The target is peptide deformylase.

Target sequence: MARRKRRKRTASVPKVAGSPTVDKHPQDCTEGPFRIRLYSDPVLRERALPVQEITDVERKLAEDMLTTMYTSPIGVGLAAPQVGILKRLIVIDLNRNDPEGTPWVLFNPKIHSLEGETIEEEGCLSFPGITADVRRAAKAVVTAQDIDGEPIQIEGEDLLARALQHEIDHLDGILFIDHISGLRRQLLRGKLRKLQQSQQKKNKN

Starting minibinder sequence: MTREEKIKAYIEELEFYLEMMKEYAKEMEEPEPDTEYEETYFESSLRKYELARKNFLENLAEFIKFLKQ

Structure prediction before any mutation:
């Protein structure tokens, strides 16, 4: 269950004023600009490349990723590989129903430090109908570049820390199911195979 | 599953993660193609290696616990 952390939006690490200002209400889209890639599309396992220069092309990509994420009723984060683009870019909005909330848009994010441990249920837009409990750090300090290419630092706790770790994993081809081991991962294999087989039927038709 | 089938499944999981660890360790030893990628490529391979190692150790601990039953 995603929890809205209004205090973190206003108190943790201030967002740079140049961060993207996607208006969540006037951009009423019934369909996003991108198709979200589903497991087991090979692109989800690829390593994304650093963004060397942040231009209007990269800014447009970030806006289109946000629009794509917002057309899903439940997504709070998206990584560029999930839309078939192998660039190190993630977007996160834990307050997506707040028209005055500002999403995170992070280029070249890197985990600087991790602290503590929590276990919470996760899902992913690339894994419809599949959730699992995932162990992650409770706090994450992440460095990145904002929409203007300026360095920023995010000190995430709880849901934000979890979202940051989840989305950064995508940039390395790491999927949330990779954090589930032993017999629990084997029990999920049936659901994963059904999803994979559904994708194969679509490709043949 | 039978006990024999569970033993086989644990061994297969251990083999899977060991092979992943070998692959990512090899990646960490390879020359970087570009200085701009050096930190990202090594850090990415290290993260994948550490995850595979964590999963290997957890599966091994579960297997040992199962064998004691």
């Amino acid at each position: 269950m995603a929890r809205r952390k209004r205090r973190k939006r206003t108190a943790s690490v201030p967002k740079v004023a140049g961060s993207p200002t996607v208006d969540k209400h006037p951009q009423d889209c019934t369909e996003g600009p991108f198709r979200i890639r589903l497991y087991s599309d090979p692109v989800l396992r690829e390593r994304a490349l650093p963004v060397q220069e942040i231009t209007d092309v990269e800014r447009k990509l970030a806006e289109d990723m946000l629009t794509t994420m917002y057309t899903s009723p439940i997504g709070v984060g998206l990584a560029a590989p999930q839309v078939g683009i192998l660039k190190r870019l993630i977007v996160i909005d834990l307050n997506r129903n707040d028209p005055e909330g500002t999403p995170w848009v992070l280029f070249n994010p890197k985990i600087h430090s991790l602290e503590g441990e929590t276990i919470e249920e996760e899902g992913c837009l690339s894994f419809p109908g599949i959730t699992a409990d995932v162990r992650r750090a409770a706090k994450a300090v992440v460095t990145a570049q904002d929409i203007d290419g300026e360095p920023i630092q995010i000190e995430g706790e709880d849901l934000l820390a979890r979202a940051l770790q989840h989305e950064i994993d995508h940039l390395d081809g790491i999927l949330f199911i990779d954090h589930i081991s032993g017999l629990r991962r084997q029990l999920l294999r049936g659901k994963l195979r059904k999803l994979q087989q559904s994708q194969q039927k679509k490709n043949k038709n | 599953m039978t006990r024999e089938e569970k033993i086989k499944a644990y061994i297969e999981e251990l083999e899977f993660y060991l092979e992943m660890m070998k692959e990512y360790a090899k990646e960490m030893e390879e020359p970087e193609p570009d200085t701009e990628y050096e930190e990202t490529y090594f850090e990415s391979s290290l993260r994948k290696y550490e995850l595979a190692r964590k999963n290997f150790l957890e599966n091994l601990a579960e297997f040992i616990k199962f064998l004691k039953q």

Every structure and every effect on binding described here is a computer prediction, not a measurement.

## Step 1: A9L and Y37M

Should the binder mutations A9L and Y37M, made together, be avoided?

Prediction: Yes, computed binding drops. In the starting design, Ala9 on binder helix 1 grazes target Gln186, and Tyr37 on helix 2 rests against target Leu49 and Pro50. The variant cannot be placed reliably, and either mutation could be responsible. The starting design remains the template, the best design so far on which each step builds.

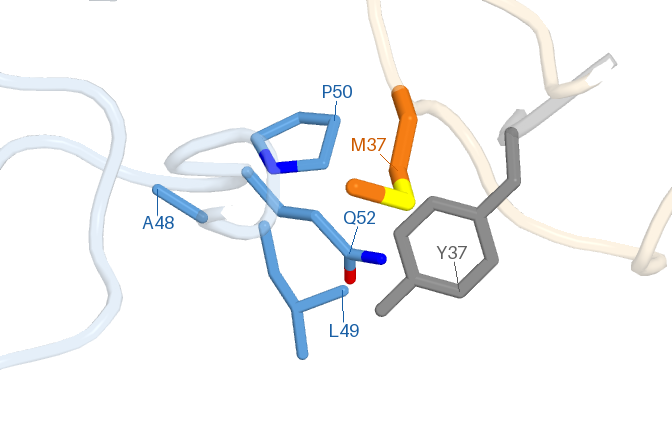
Y37M overlaid on the template's pose near target Leu49 and Pro50, with the old side chain gray, the new one orange and target residues blue. Only one of the repeated predictions is pictured each time, with dashes for its possible hydrogen bonds; a bond that most other predictions lack is treated as absent in the text.

## Step 2: E13R

Which bin does E13R belong in: predicted stronger binder, weaker binder or no change?

Prediction: A much weaker binder. Binder Glu13 forms salt bridges with target Arg185 and Arg189 and a hydrogen bond to Gln186. Arginine brings a positive charge to this positive patch, and repulsion probably explains why no convincing complex emerges.

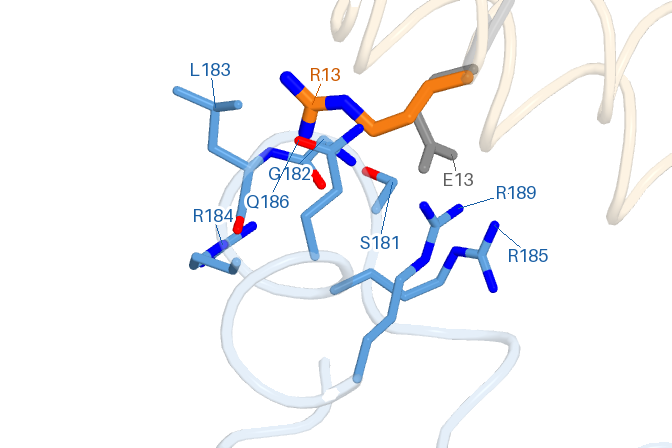
E13R overlaid on the template's pose, with target Arg185, Gln186 and Arg189.

## Step 3: K48M

How is the K48M variant expected to bind compared with the template?

Prediction: Far more weakly. Lys48 on binder helix 2 lies near the like charge of target Arg47, but it also contacts target Asp172 and Ile174 and hydrogen-bonds to the Asp172 backbone. Methionine's side chain cannot donate that bond, which may be why the variant has no clear placement.

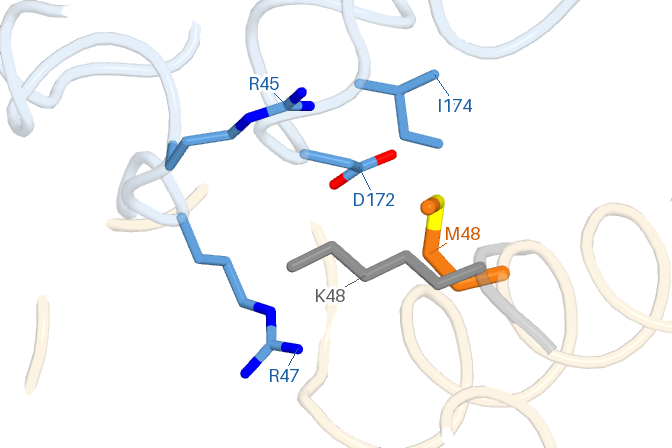
K48M overlaid on the template's pose, with target Arg47, Asp172 and Ile174.

## Step 4: N55S

Would N55S help or hurt the interaction with the target?

Prediction: It would hurt. Asn55 on binder helix 2 hydrogen-bonds to the backbone of target Asp178 and leans on Ser181. Serine may be too short to do the same, though the variant's position is too uncertain to tell.

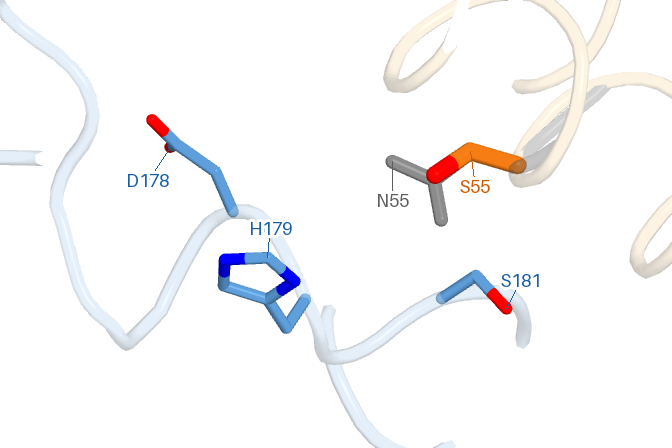
N55S overlaid on the template's pose, with target Asp178, His179 and Ser181.

## Step 5: S44A

Could you say whether S44A is likely to hurt the interaction?

Prediction: Yes, it likely does. Ser44 on binder helix 2 nestles against target Arg47 and Asp172, hydrogen-bonding to both. Alanine lacks the hydroxyl, a plausible reason why the variant finds no dependable fit.

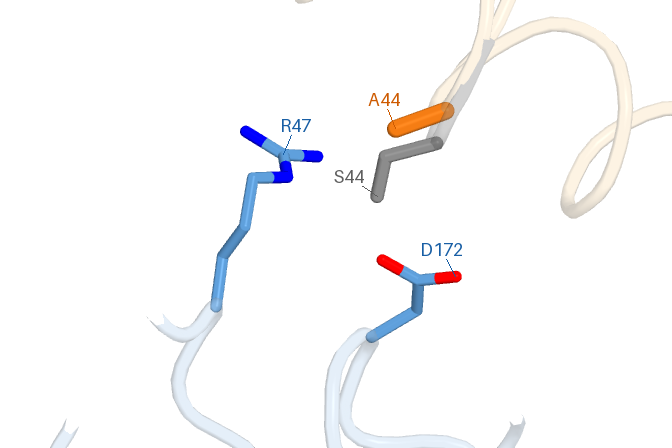
S44A overlaid on the template's pose, with target Arg47 and Asp172.

## Step 6: Y10A

Should Y10A be avoided?

Prediction: Yes, modelled binding drops. Tyr10 on binder helix 1 only brushes target Leu183, which hardly explains why the alanine variant loses a well-defined pose. The ring might also support the binder's own fold. The starting design is still the template.

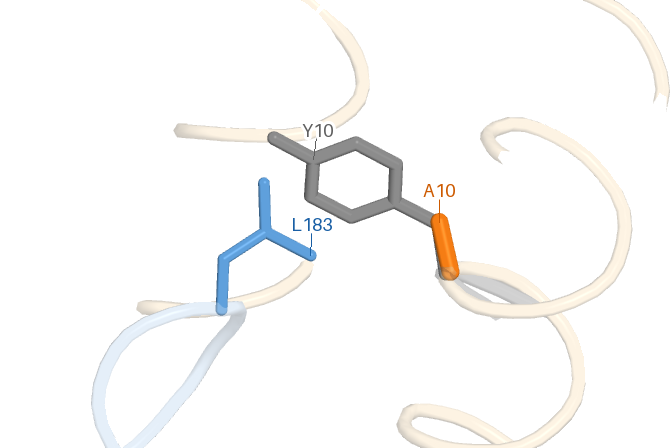
Y10A overlaid on the template's pose, with target Leu183.

## Step 7: E58D

Does E58D sort as a predicted stronger binder, a weaker binder or no change?

Prediction: A stronger binder. Glu58 on binder helix 2 hydrogen-bonds to target Ser181, which the shorter aspartate scarcely reaches. Binder Lys54 also comes near the like charge of target Arg135. These contacts do not explain the gain, but E58D joins the template.

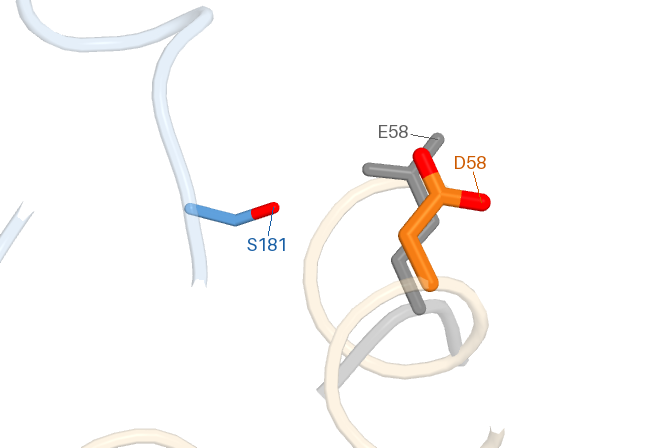
E58D beside target Ser181.

## Step 8: E13K

How does the E13K variant's modelled binding compare with the template's?

Prediction: It is far weaker. Lysine cannot replace the salt bridges from binder Glu13 to target Arg185 and Arg189, and the complex becomes uncertain. Arginine and lysine fare alike here, suggesting that positive charge is the problem.

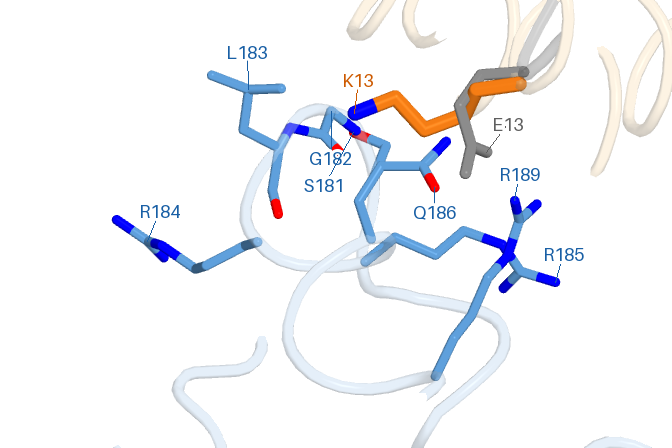
E13K overlaid on the template's pose, with target Arg185 and Arg189.

## Step 9: A9G

Would A9G help or hurt the interaction?

Prediction: It would hurt badly. Binder Ala9 makes only glancing contact with target Leu183 and Gln186, yet the glycine variant has no trustworthy placement. Glycine tends to destabilize helices, so it may loosen the stretch that presents Glu13.

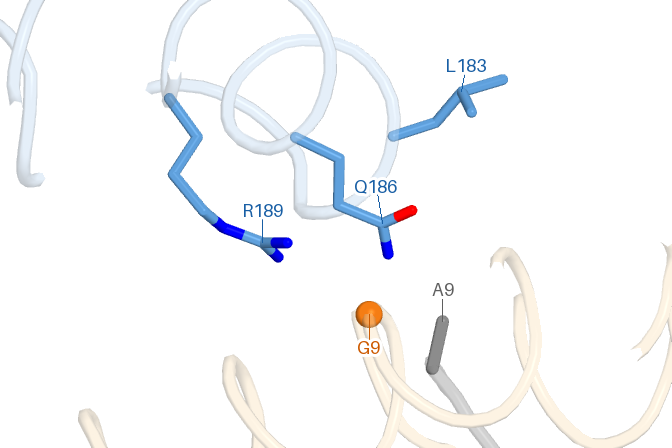
A9G beside target Leu183, Gln186 and Arg189.

## Step 10: S44A

Is S44A likely to hurt the interaction now that the template carries E58D?

Prediction: Yes, it likely hurts again. Binder Ser44 still hydrogen-bonds to target Arg47 and Asp172, and alanine again leaves the pose in doubt. The same result on two templates strengthens the case for the hydroxyl.

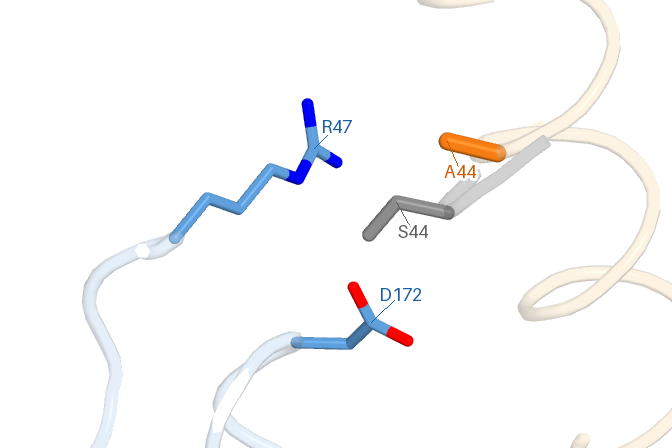
S44A overlaid on the template's pose, with target Arg47 and Asp172.

## Step 11: F16M

Should F16M be avoided?

Prediction: No, it boosts computed binding. At position 16 on binder helix 1, both phenylalanine and methionine just skim target Arg185. Binder Glu13, however, gains a hydrogen bond to the backbone of target Gly182, so the more flexible side chain may let the helix settle better. F16M is carried forward.

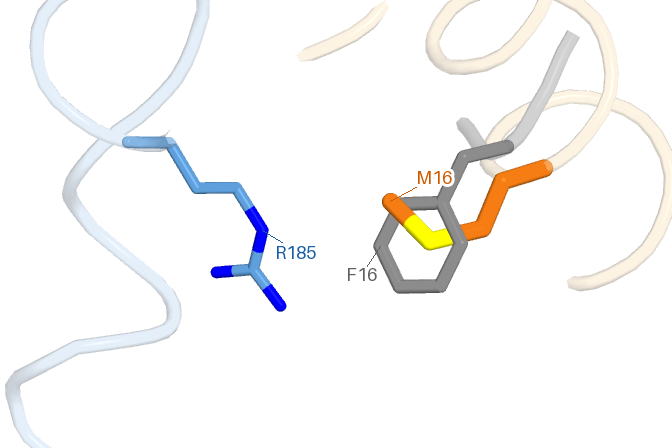
F16M beside target Arg185.

## Step 12: K48H

Which bin fits K48H: predicted stronger binder, weaker binder or no change?

Prediction: A much weaker binder. Binder Lys48 lies against target Arg47, Asp172 and Ile174 and hydrogen-bonds to the Asp172 backbone. Histidine still touches Asp172 and Ile174, but its hydrogen bond to Asp172 is no longer to the backbone, and the binder sits differently. That shift may account for the loss.

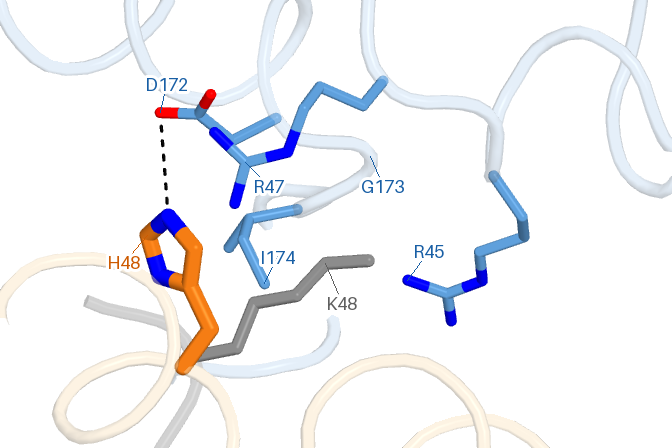
K48H beside target Arg47, Asp172 and Ile174.

## Step 13: R47K and K48H

How is a variant with both R47K and K48H expected to bind compared with the template?

Prediction: Far more weakly. The binder's own Arg47, on helix 2, forms salt bridges with target Asp169 and Asp172. In the variant's altered pose, Lys47 merely grazes target Leu114, while His48 rests on target Asp172 and Ile174 without Lys48's hydrogen bond. K48H alone is already costly on this template, so the part R47K plays is unclear.

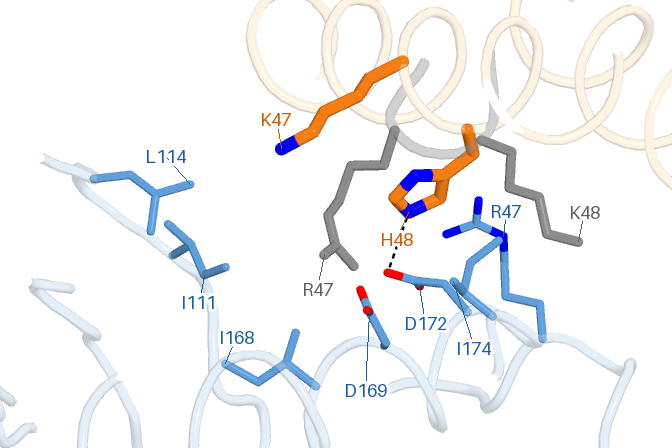
R47K and K48H with target Leu114, Asp169, Asp172 and Ile174.

## Step 14: R47K

Would R47K alone help or hurt the interaction?

Prediction: It would hurt a great deal. Lysine keeps the positive charge, but no reliable complex results. On this template, the binder may depend on arginine's broad guanidinium group to span target Asp169 and Asp172.

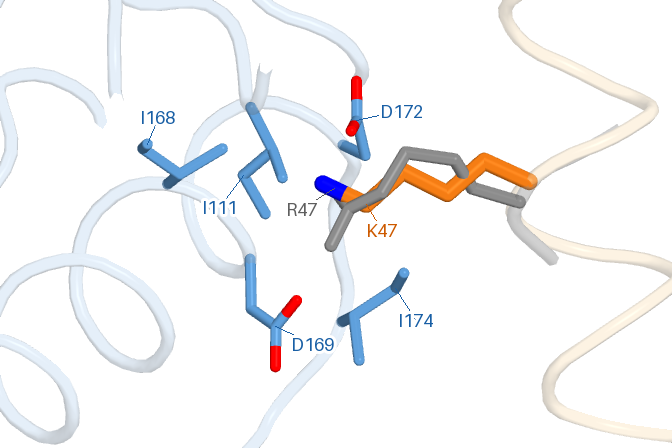
R47K overlaid on the template's pose, with target Asp169, Asp172 and Ile174.

## Step 15: Y17D

Could you say whether Y17D is likely to hurt the interaction?

Prediction: No, it should help. Tyr17 on binder helix 1 rests against target Ser181, whereas aspartate forms a salt bridge with target Arg185. Binder Glu13 loses its bond to target Gly182 but gains a backbone hydrogen bond with Arg185 and contact with Gln186, and binder Met16 now meets target Arg189. Another acid seems to suit this arginine-rich patch, and Y17D enters the template.

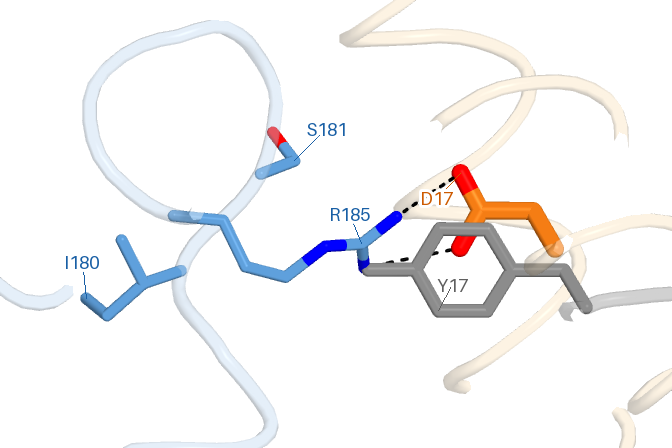
Y17D beside target Ile180, Ser181 and Arg185.

## Step 16: E39Q and K48H

Should the combination of E39Q and K48H be avoided?

Prediction: No, it boosts modelled binding. Position 39 on binder helix 2 has no lasting target contact before or after. His48 keeps Lys48's bond to the target Asp172 backbone and its contact with Ile174, and, being mostly neutral, may ease repulsion from target Arg47. Binder Lys54 gains a hydrogen bond to the target Arg135 backbone and binder Glu13 meets target Gly182, while binder Tyr37 leaves target Pro50.

Both E39Q and Y17D distinguish this variant from that of step 12, so the reversal cannot be assigned to one mutation. E39Q and K48H are both kept.

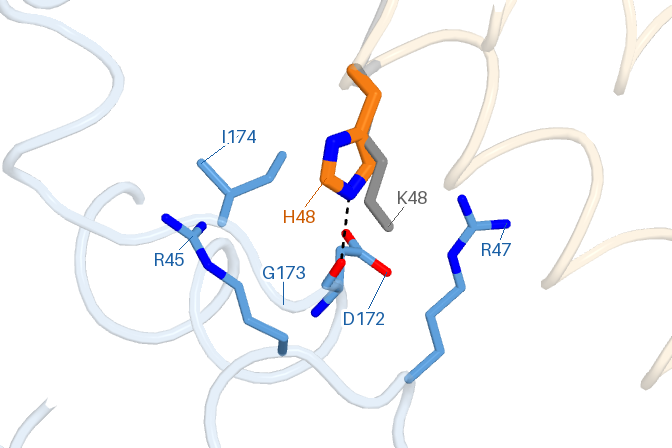
K48H beside target Arg47, Asp172 and Ile174.

## Step 17: R47K

On this template, does R47K sort as a predicted stronger binder, a weaker binder or no change?

Prediction: Essentially no change. Binder Arg47 bridges target Asp169 and Asp172 and touches Ile174. Lysine retains only the Asp172 salt bridge, and binder Lys54 loses its bond to target Arg135. The mutations adopted since step 14 may help the interface absorb these losses. The template keeps arginine.

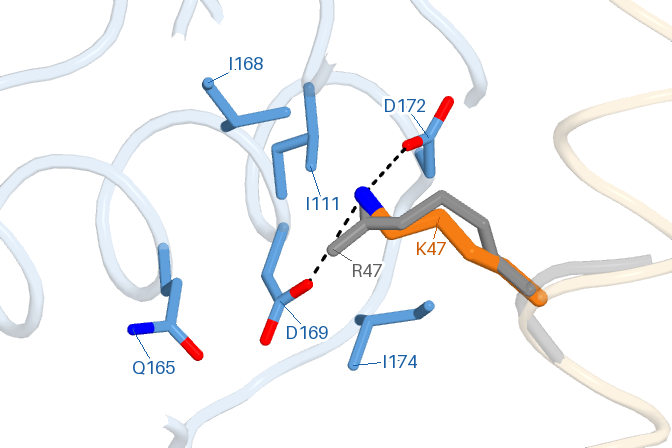
R47K beside target Asp169, Asp172 and Ile174.

## What this target wants

The best design carries F16M, Y17D, E39Q, K48H and E58D, and is predicted to bind far better than the start.

Final sequence: MTREEKIKAYIEELEMDLEMMKEYAKEMEEPEPDTEYEQTYFESSLRHYELARKNFLDNLAEFIKFLKQ

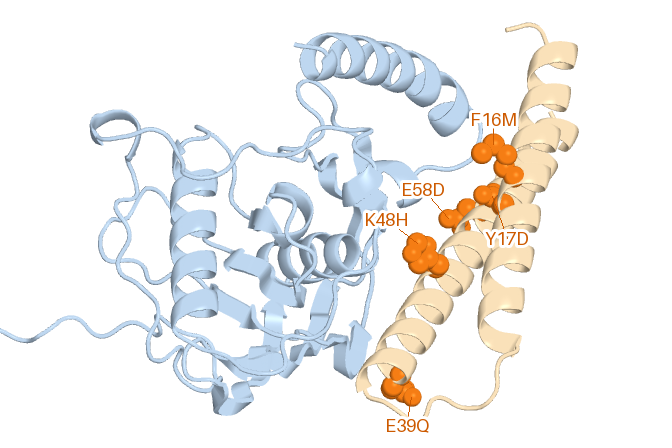
The final complex, with the target pale blue, the binder pale orange and the side chains that differ from the start as orange spheres.

On binder helix 1, the predictions favor acids facing the target's arginines: Glu13 for Arg185 and Arg189, and Asp17 for Arg185. They also favor flexible Met16, helix-forming Ala9 and aromatic Tyr10, which lies against target Leu183.

On helix 2, they favor a polar group of residues around target Asp172: a hydroxyl at 44, a positive side chain at 47 (most dependably arginine) and a donor at 48 that reaches the target backbone. Farther along, binder Asn55 bonds to the target Asp178 backbone, and short, acidic Asp58 ends up paired with target Arg135. Binder Tyr37 covers target Leu49, though it is never tested alone.

The predictions argue against a positive charge at binder position 13, glycine at 9, alanine at 10 or 44, methionine at 48 and serine at 55. K48H and R47K fare differently as the rest of the binder changes, so each needs judging in the design that will carry it.